Substitutions in an antibody Fv directed at a GFA family protein

The target was a GFA family protein from Paracoccaceae, with the sequence: MTDTGCSGGCPCGGVAFEGALESTRVVACHCGQCRASSGHFWASAGLREVRISGETLRWHRSSPGHERGFCGHCGAFLFWRPVGAARVAVSAAAVTSGPALRLDRHIFTADKGAYYEITDPLPCFEGDDTAPGATPWYPAPSSA

The starting Fv, numbered sequentially along each chain, was: VH: EVTLKESGPALVKPTQTLTLTCTFSGFSSSTTAMNFGWIRQPPGKALEWLANINQYDYKSYNPSLKNRLTISKDTSKNQVVLTMTNMDPVDTATYYCARNHLFALDVWGQGTMVTVSS VL: DIQMTQSPSSLSASVGDRVTITCLASEDVKDTLAWYQQKPGKAPKLLIYAVDRLQSGVPSRFSGSGSGTDYTLTISSLQPEDFATYYCQQKLGRRITFGGGTKVEIK

In silico complex, binder last:
């Protein structure tokens, strides 16, 4: 098995996780919910085979299809996932062990806050960016 | 590889304050979780957790001892320090420092024996 | 505070035996359960974390299981180097509690 294993948790230690990184390439999401939840664009990595533990874990149903995980003790926003999915997006900053993560691209830049500029040369996508062959984070529109 | 070594006095008189230092080394730039704890073990007895401190300076203490314990760290010296006040002969034990990872103590120091007597 | 009760407190076994040690928590510990081995005069050594995950370098004859309040350490075929004292540990929230220990002796 390649070195995709990683682990981390919230600052107070009330929540911990481990799992397999889908990629070391971190995505910066500029959508309104991510900015409001984290205080800035939210930098995340996808995990599969995730195991989340700890007594302070809480989930908030932020939309009909998705939920956000956070620590109820220290407030850290840690996770976003489709409801019931084994797969999760995790805050890149919360990963404390594993291969080195690297910011790779910006998504939902149509919703970027007016208070900052994107000054790096990384790719920007006005909406979502689902790689070919990857499991989508959002369900396809019904049988269009 | 992370290694830990405890240092401090081998003998302390009752009522004195014990100060123990844990020196850590073997860090790589990619492993930065600085979460350490202190554990003691009286001779022939079970392990007892004393305190933890993490990289964000969050501290936690054994509730039965919290009025006597202070944990701190000095990252410039690669040290974690435990202070325990008002020592008593029942506090005679081997004192260990350890690294906390994923709700477990995955690296331990060799321990230092502290005897409390007149 | 969460109390951890280990049983048995001691046992005698022969090389090759299957050994089980149990740990009961006073409440659900949310899968924060770990197991340690300690030999006389040595620091404890982590065997299993997160209930059933084997620490690097630990032989596969060690395994953990359980959920909620009931947890078990199993040694499938006891070896001479396995005679030691074993401790369970939980870390719910930011507080750590150890079990009382189980001494495994050679018969």
């Amino acid at each position: 098995m390649t070195d995709t294993g990683c682990s981390g948790g919230c600052p107070c230690g009330g929540v911990a996780f481990e799992g397999a990184l889908e990629s070391t390439r971190v995505v910066a999401c500029h959508c309104g919910q991510c900015r409001a939840s984290s205080g800035h664009f939210w930098a995340s990595a996808g995990l599969r085979e995730v195991r989340i533990s700890g007594e302070t874990l809480r989930w908030h149903r932020s939309s009909p299809g998705h939920e956000r995980g956070f620590c109820g003790h220290c407030g850290a926003f840690l996770f976003w996932r489709p409801v019931g999915a084994a797969r999760v997006a995790v805050s890149a900053a919360a990963v404390t062990s594993g291969p080195a993560l690297r910011l790779d691209r910006h998504i939902f830049t149509a919703d970027k806050g007016a208070y900052y500029e994107i000054t790096d040369p990384l790719p920007c996508f006005e909406g979502d960016d689902t790689a070919p062959g990857a499991t989508p984070w959002y369900p396809a529109p019904s049988s269009a | 590889e992370v290694t830990l070594k405890e240092s401090g006095p081998a003998l302390v008189k009752p009522t004195q304050t014990l100060t123990l230092t844990c020196t850590f080394s073997g860090f790589s730039s990619s492993t930065t979780a600085m979460n350490f704890g202190w554990i003691r073990q009286p001779p022939g007895k079970a392990l007892e957790w004393l305190a933890n401190i993490n990289q964000y300076d969050y501290k936690s203490y054994n509730p039965s001892l919290k009025n006597r314990l202070t944990i701190s760290k000095d990252t410039s010296k690669n040290q974690v320090v435990l202070t325990m006040t008002n020592m008593d002969p029942v506090d005679t034990a081997t004192y260990y420092c350890a690294r906390n990872h994923l709700f477990a103590l995955d690296v331990w120091g060799q321990g230092t024996m502290v005897t409390v007597s007149s | 505070d969460i109390q951890m009760t280990q049983s048995p407190s001691s046992l005698s076994a022969s090389v090759g035996d299957r050994v089980t040690i149990t740990c009961l928590a006073s409440e659900d510990v949310k899968d924060t359960l770990a197991w340690y081995q300690q030999k006389p005069g040595k620091a404890p050594k982590l065997l299993i974390y997160a209930v059933d995950r084997l620490q690097s370098g630990v032989p596969s004859r060690f395994s953990g299981s359980g959920s909620g309040t009931d947890y078990t350490l199993t040694i499938s075929s006891l070896q001479p180097e396995d005679f030691a004292t074993y401790y369970c540990q939980q870390k719910l929230g930011r507080r750590i509690t150890f079990g009382g220990g189980t001494k495994v002796e050679i018969k």

All structures and binding effects described here were computed, and none was measured.

The first mutant, heavy A33->K/light R94->Q, was predicted to weaken binding. In the starting design, heavy A33 in CDR-H1 grazed target T96, and light R94 in CDR-L3 lay against target C12 and H73. The mutant could not be placed reliably on the target, and the loss could not be assigned to either substitution alone.

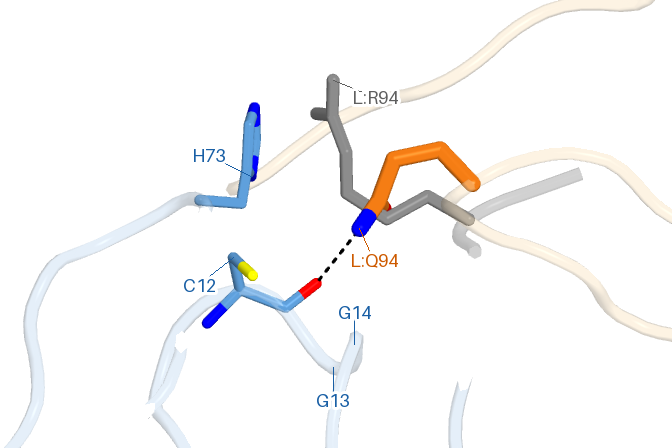
Light R94->Q is shown with the old side chain in gray, the new one in orange and target C12, G13, G14 and H73 in blue. Dashes in these pictures mark polar contacts in a single prediction; a bond that most other predictions lack is treated as absent in the text.

Heavy F103->Y, in CDR-H3, made the Fv less likely to bind, by the model. The phenylalanine had rested on target V15, A16, S53 and G54, whereas the tyrosine gave no dependable complex. A close fit against these small residues may have left little room for a hydroxyl, which is also costly to bury without a partner.

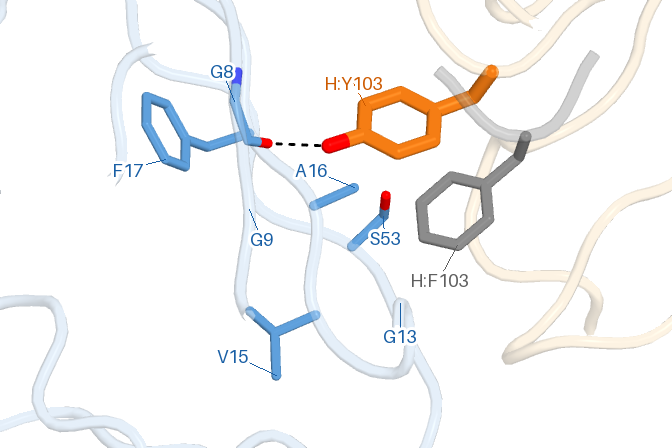
Heavy F103->Y is shown near target V15, A16, F17 and S53.

Weaker binding was predicted for light R53->V in CDR-L2. The arginine had formed a salt bridge with target E18 and lain against target R51, despite their like charges. The mutant's binding geometry was uncertain, but a short, neutral valine cannot form that bridge, which probably outweighed any relief from repulsion.

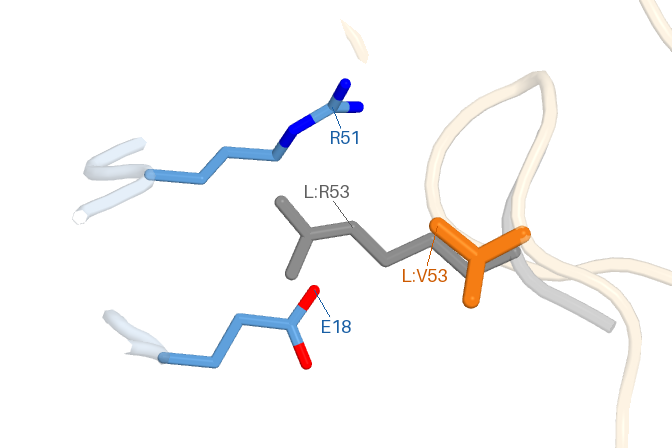
Light R53->V is shown with target E18 and R51.

The CDR-H2 substitution heavy Q55->S lowered the modelled likelihood of binding. The glutamine had made only marginal contact with target T96, and the mutant had no reliable placement, so the contacts did not explain the result. The starting design remained the current lead.

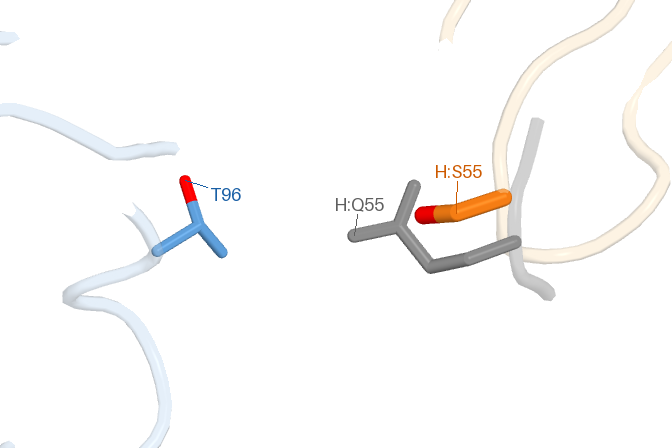
Heavy Q55->S is shown beside target T96.

Heavy L102->F, in CDR-H3, was predicted to strengthen binding. Leucine had contacted target S7 and E18. Phenylalanine gave up S7 but spread across target A16, F17, E18 and R51, all in strands. Its broad, flat ring probably covered this surface better than the branched leucine had. This mutant became the current lead.

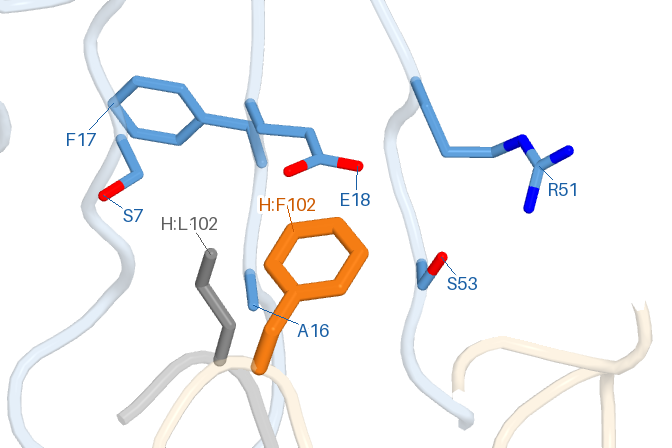
Heavy L102->F is shown among target S7, A16, F17, E18, R51 and S53.

Heavy Q55->S, repeated on the current lead, left the Fv less likely to bind, by the model. Serine, like glutamine, only brushed target T96, while light D31 gained contact with target S53. These contacts offered no clear cause, although the predictions had now preferred glutamine in both backgrounds.

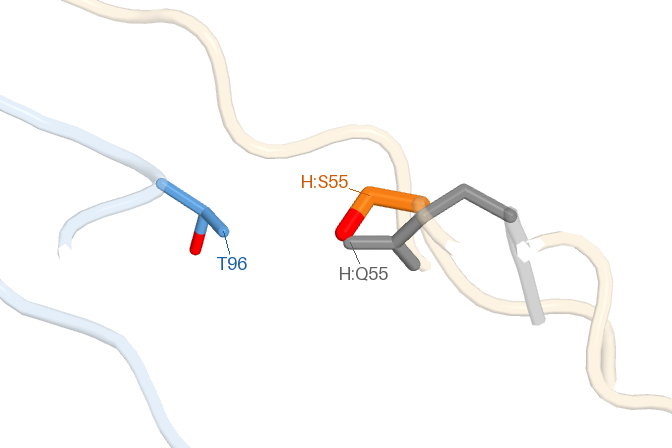
Heavy Q55->S is shown with target T96.

The double mutant heavy T32->V/Y58->V left predicted binding about the same and was not retained. In CDR-H1, heavy V32 lost the threonine's backbone-to-backbone hydrogen bond with target T96 and only skimmed T96 and S97. In CDR-H2, heavy V58 scarcely reached target P11 and C12, which the tyrosine had covered. The bond from the light A50 backbone to target R51 also disappeared. New hydrogen bonds may have compensated, linking the backbones of heavy T31 and target G98, and heavy Q55 with target T96.

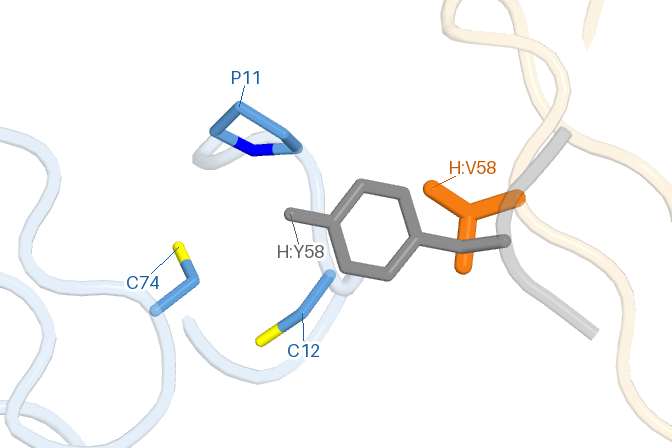
Heavy Y58->V is shown with target P11, C12 and C74.

With heavy F103->S, the Fv was far less likely to bind, by the model. No trustworthy complex emerged. A small, polar serine presumably could not replace the ring's nonpolar contact with target V15, A16, S53 and G54.

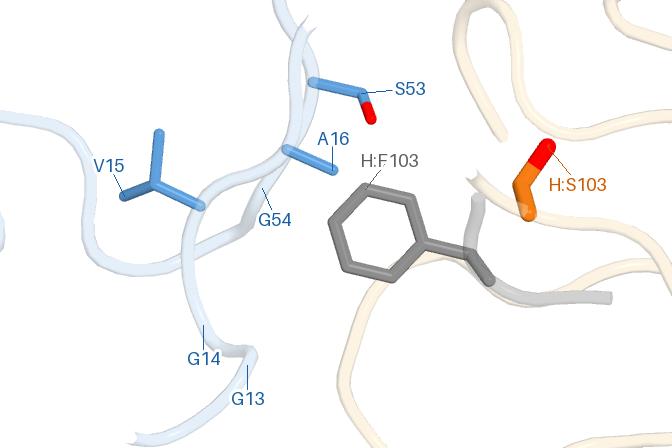
Heavy F103->S is shown near target V15, A16, S53 and G54.

Heavy Y56->I, in CDR-H2, was predicted to weaken binding greatly. Tyrosine had lain against target P11, and the mutant's position on the target was uncertain. Aromatic rings pair well with proline, and the beta-branched isoleucine probably lacked the flat face and reach needed at this loop.

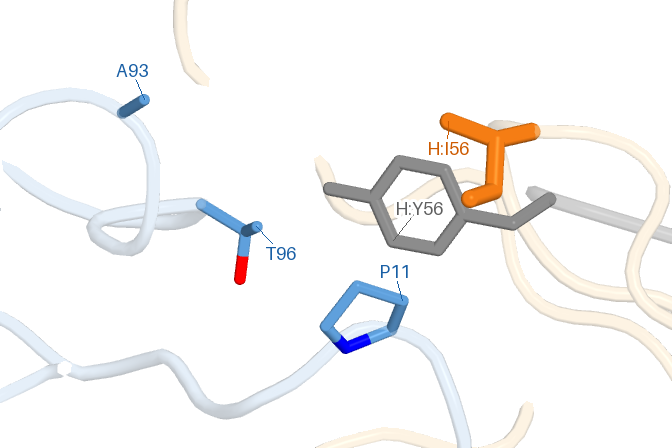
Heavy Y56->I is shown with target P11, A93 and T96.

Heavy F103->Y, now made next to heavy F102, sharply reduced the modelled likelihood of binding. The original ring had contacted target V15, A16, S53 and G54, and tyrosine again yielded no reliable arrangement. The neighbouring phenylalanine had apparently done nothing to accommodate the hydroxyl.

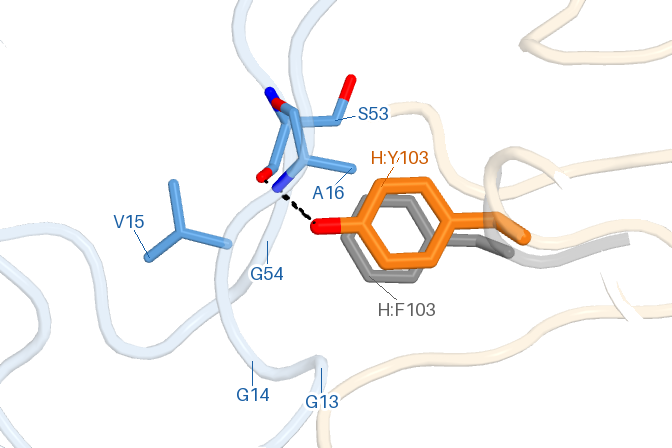
Heavy F103->Y is shown with target G13, G14, V15, A16, S53 and G54.

Light G93->R, in CDR-L3, made the Fv more likely to bind, by the model, and was carried forward. Glycine had only grazed target E55, whereas arginine hydrogen-bonded to it through its own backbone. Light D31 in CDR-L1 also gained a salt bridge with target R51 and contact with target S53. Because the bond to E55 did not use the charged side chain, the benefit may have come from replacing a flexible glycine and steadying the loop.

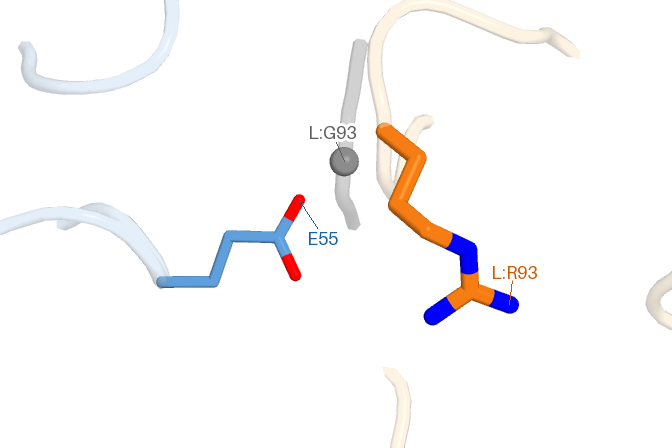
Light G93->R is shown beside target E55.

Much weaker binding was predicted for heavy F102->W/F103->M. In the current lead, heavy F102 covered target A16, F17, E18 and S53, and heavy F103 met target A16, S53 and G54. The mutant could not be positioned with confidence. Tryptophan may have been too bulky, or methionine too flexible to stand in for a ring, but their effects were not separated.

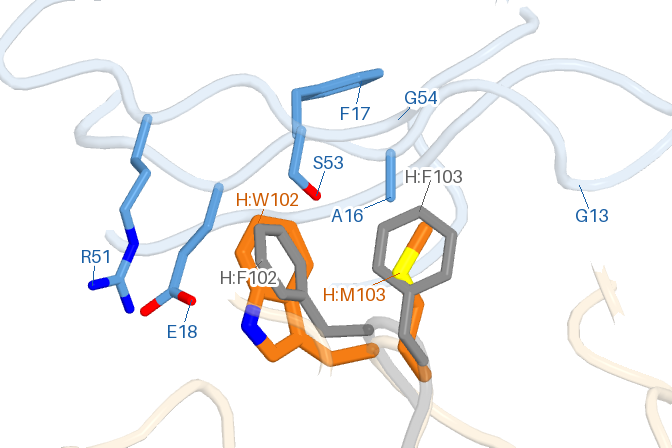
Heavy F102->W/F103->M is shown near target A16, F17, E18, R51, S53 and G54.

The CDR-L3 pair light L92->I/R94->Q was predicted to strengthen binding. Isoleucine made less contact with target E55 than leucine had. Light R94 had by now only brushed target C12 and H73, whereas glutamine settled against target G13 and hydrogen-bonded to its backbone. An amide suits the accessible backbone of a glycine-containing loop, which could explain the gain, although neither substitution was tested alone. Both entered the current lead.

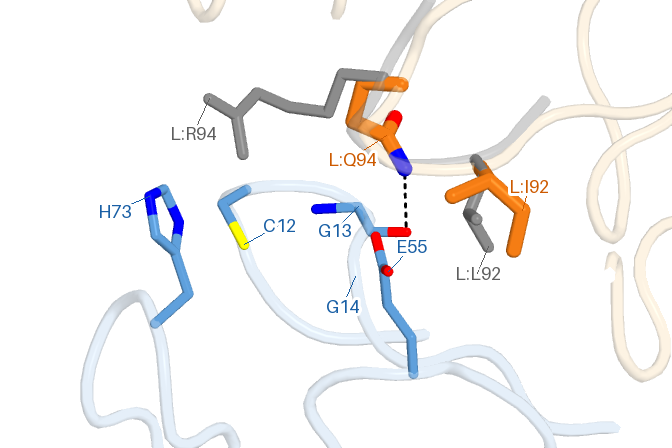
Light L92->I/R94->Q is shown with target C12, G13, G14, E55 and H73.

By the model, heavy Y56->R was less likely to bind than the current lead. Arginine kept the contact with target P11 and added a hydrogen bond to the backbone of target A93, in a helix. Together with the isoleucine result, this suggested that an aromatic face on the proline was worth more than the added bond.

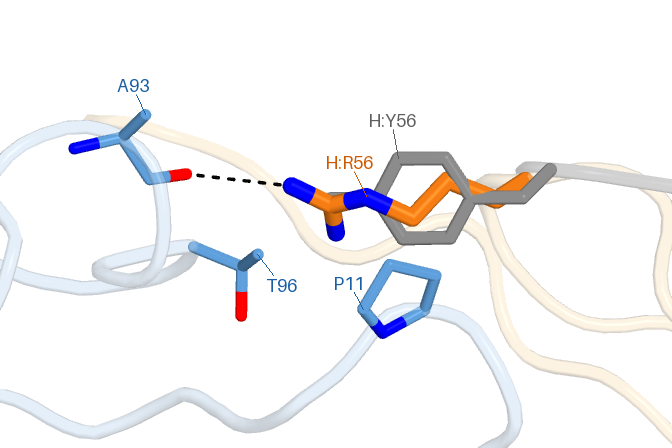
Heavy Y56->R is shown with target P11, A93 and T96.

Predicted binding weakened with heavy A33->R/F103->H. Where alanine had hardly reached target T96, arginine lay along T96 and S97 and hydrogen-bonded to the latter. Histidine stayed against target A16, exchanged packing on target S53 for a hydrogen bond, and lost target G54. A penalty for a more polar ring would fit the other results at heavy 103, but the arginine may also have contributed.

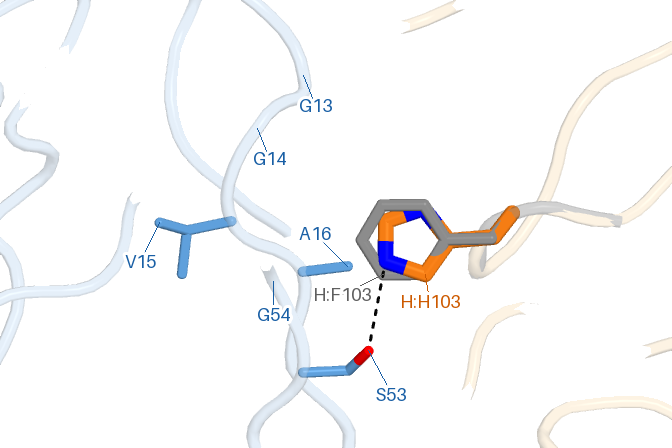
Heavy F103->H is shown near target V15, A16, S53 and G54.

Light A50->W, in CDR-L2, made binding far less likely, by the model. Tryptophan kept alanine's backbone hydrogen bond to target R51, bonded to target S53 and spread over target A16 to E18 and R51 to S53. However, heavy F102 lost target R51 and S53 while picking up S7, and heavy F103 lost target G54. The indole appeared to compete with CDR-H3 for a surface that was already well occupied.

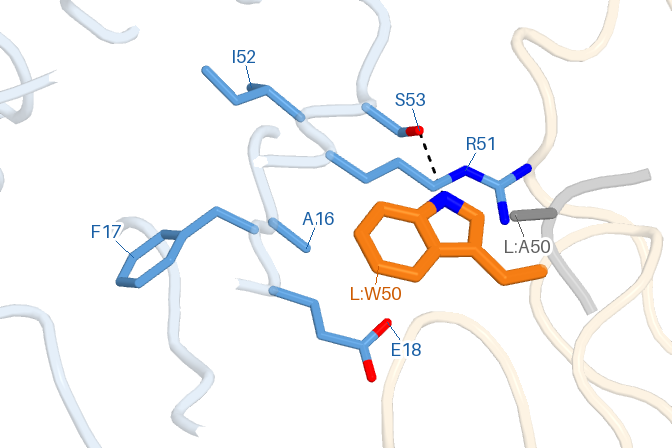
Light A50->W is shown among target A16, F17, E18, R51, I52 and S53.

The charge reversal light R93->E left the modelled likelihood of binding essentially unchanged, and the current lead was kept. The backbone hydrogen bond to target E55 gave way to a glancing contact, and light D31 lost its salt bridge with target R51. Neither interaction therefore seemed essential, nor did a positive charge here, consistent with the earlier gain having come from the removal of glycine.

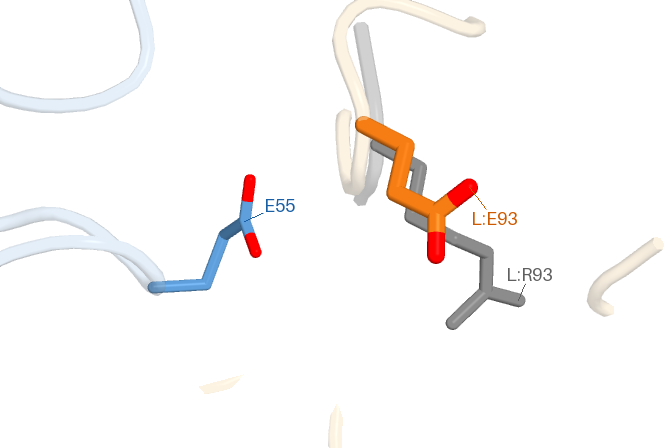
Light R93->E is shown beside target E55.

The best design overall carried heavy L102->F and light L92->I/G93->R/R94->Q. By the model, it was far more likely to bind than the starting Fv, and its interface was predicted with moderate confidence. Its sequence was: VH: EVTLKESGPALVKPTQTLTLTCTFSGFSSSTTAMNFGWIRQPPGKALEWLANINQYDYKSYNPSLKNRLTISKDTSKNQVVLTMTNMDPVDTATYYCARNHFFALDVWGQGTMVTVSS VL: DIQMTQSPSSLSASVGDRVTITCLASEDVKDTLAWYQQKPGKAPKLLIYAVDRLQSGVPSRFSGSGSGTDYTLTISSLQPEDFATYYCQQKIRQRITFGGGTKVEIK

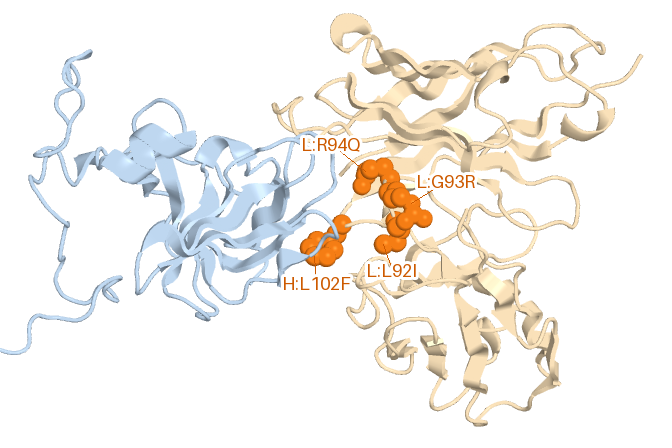
The whole final complex is shown with the target in pale blue, the Fv in pale orange and the side chains that differ from the start as orange spheres.

Taken together, the predictions favored phenylalanines at heavy 102 and 103, covering the target surface formed by A16 to E18, R51, S53 and G54. They also favored tyrosine at heavy 56 against target P11, where heavy N54 and Y58 added contacts, and glutamine at heavy 55 for reasons that remained unclear. On the light chain, arginine was preferred to valine at 53, opposite target E18, while light D31 and D52 paired with target R51. In CDR-L3, the favored combination was a residue other than glycine at light 93, with either charge tolerated, flanked by I92 and by a Q94 that reached the backbone of target G13.

The predictions argued against a hydroxyl-bearing ring or a small polar residue at heavy 103, a nonaromatic residue at heavy 56, and a bulky one at light 50. Added contacts and hydrogen bonds did not improve predicted binding in mutants that also replaced or displaced the rings at heavy 56, 102 or 103.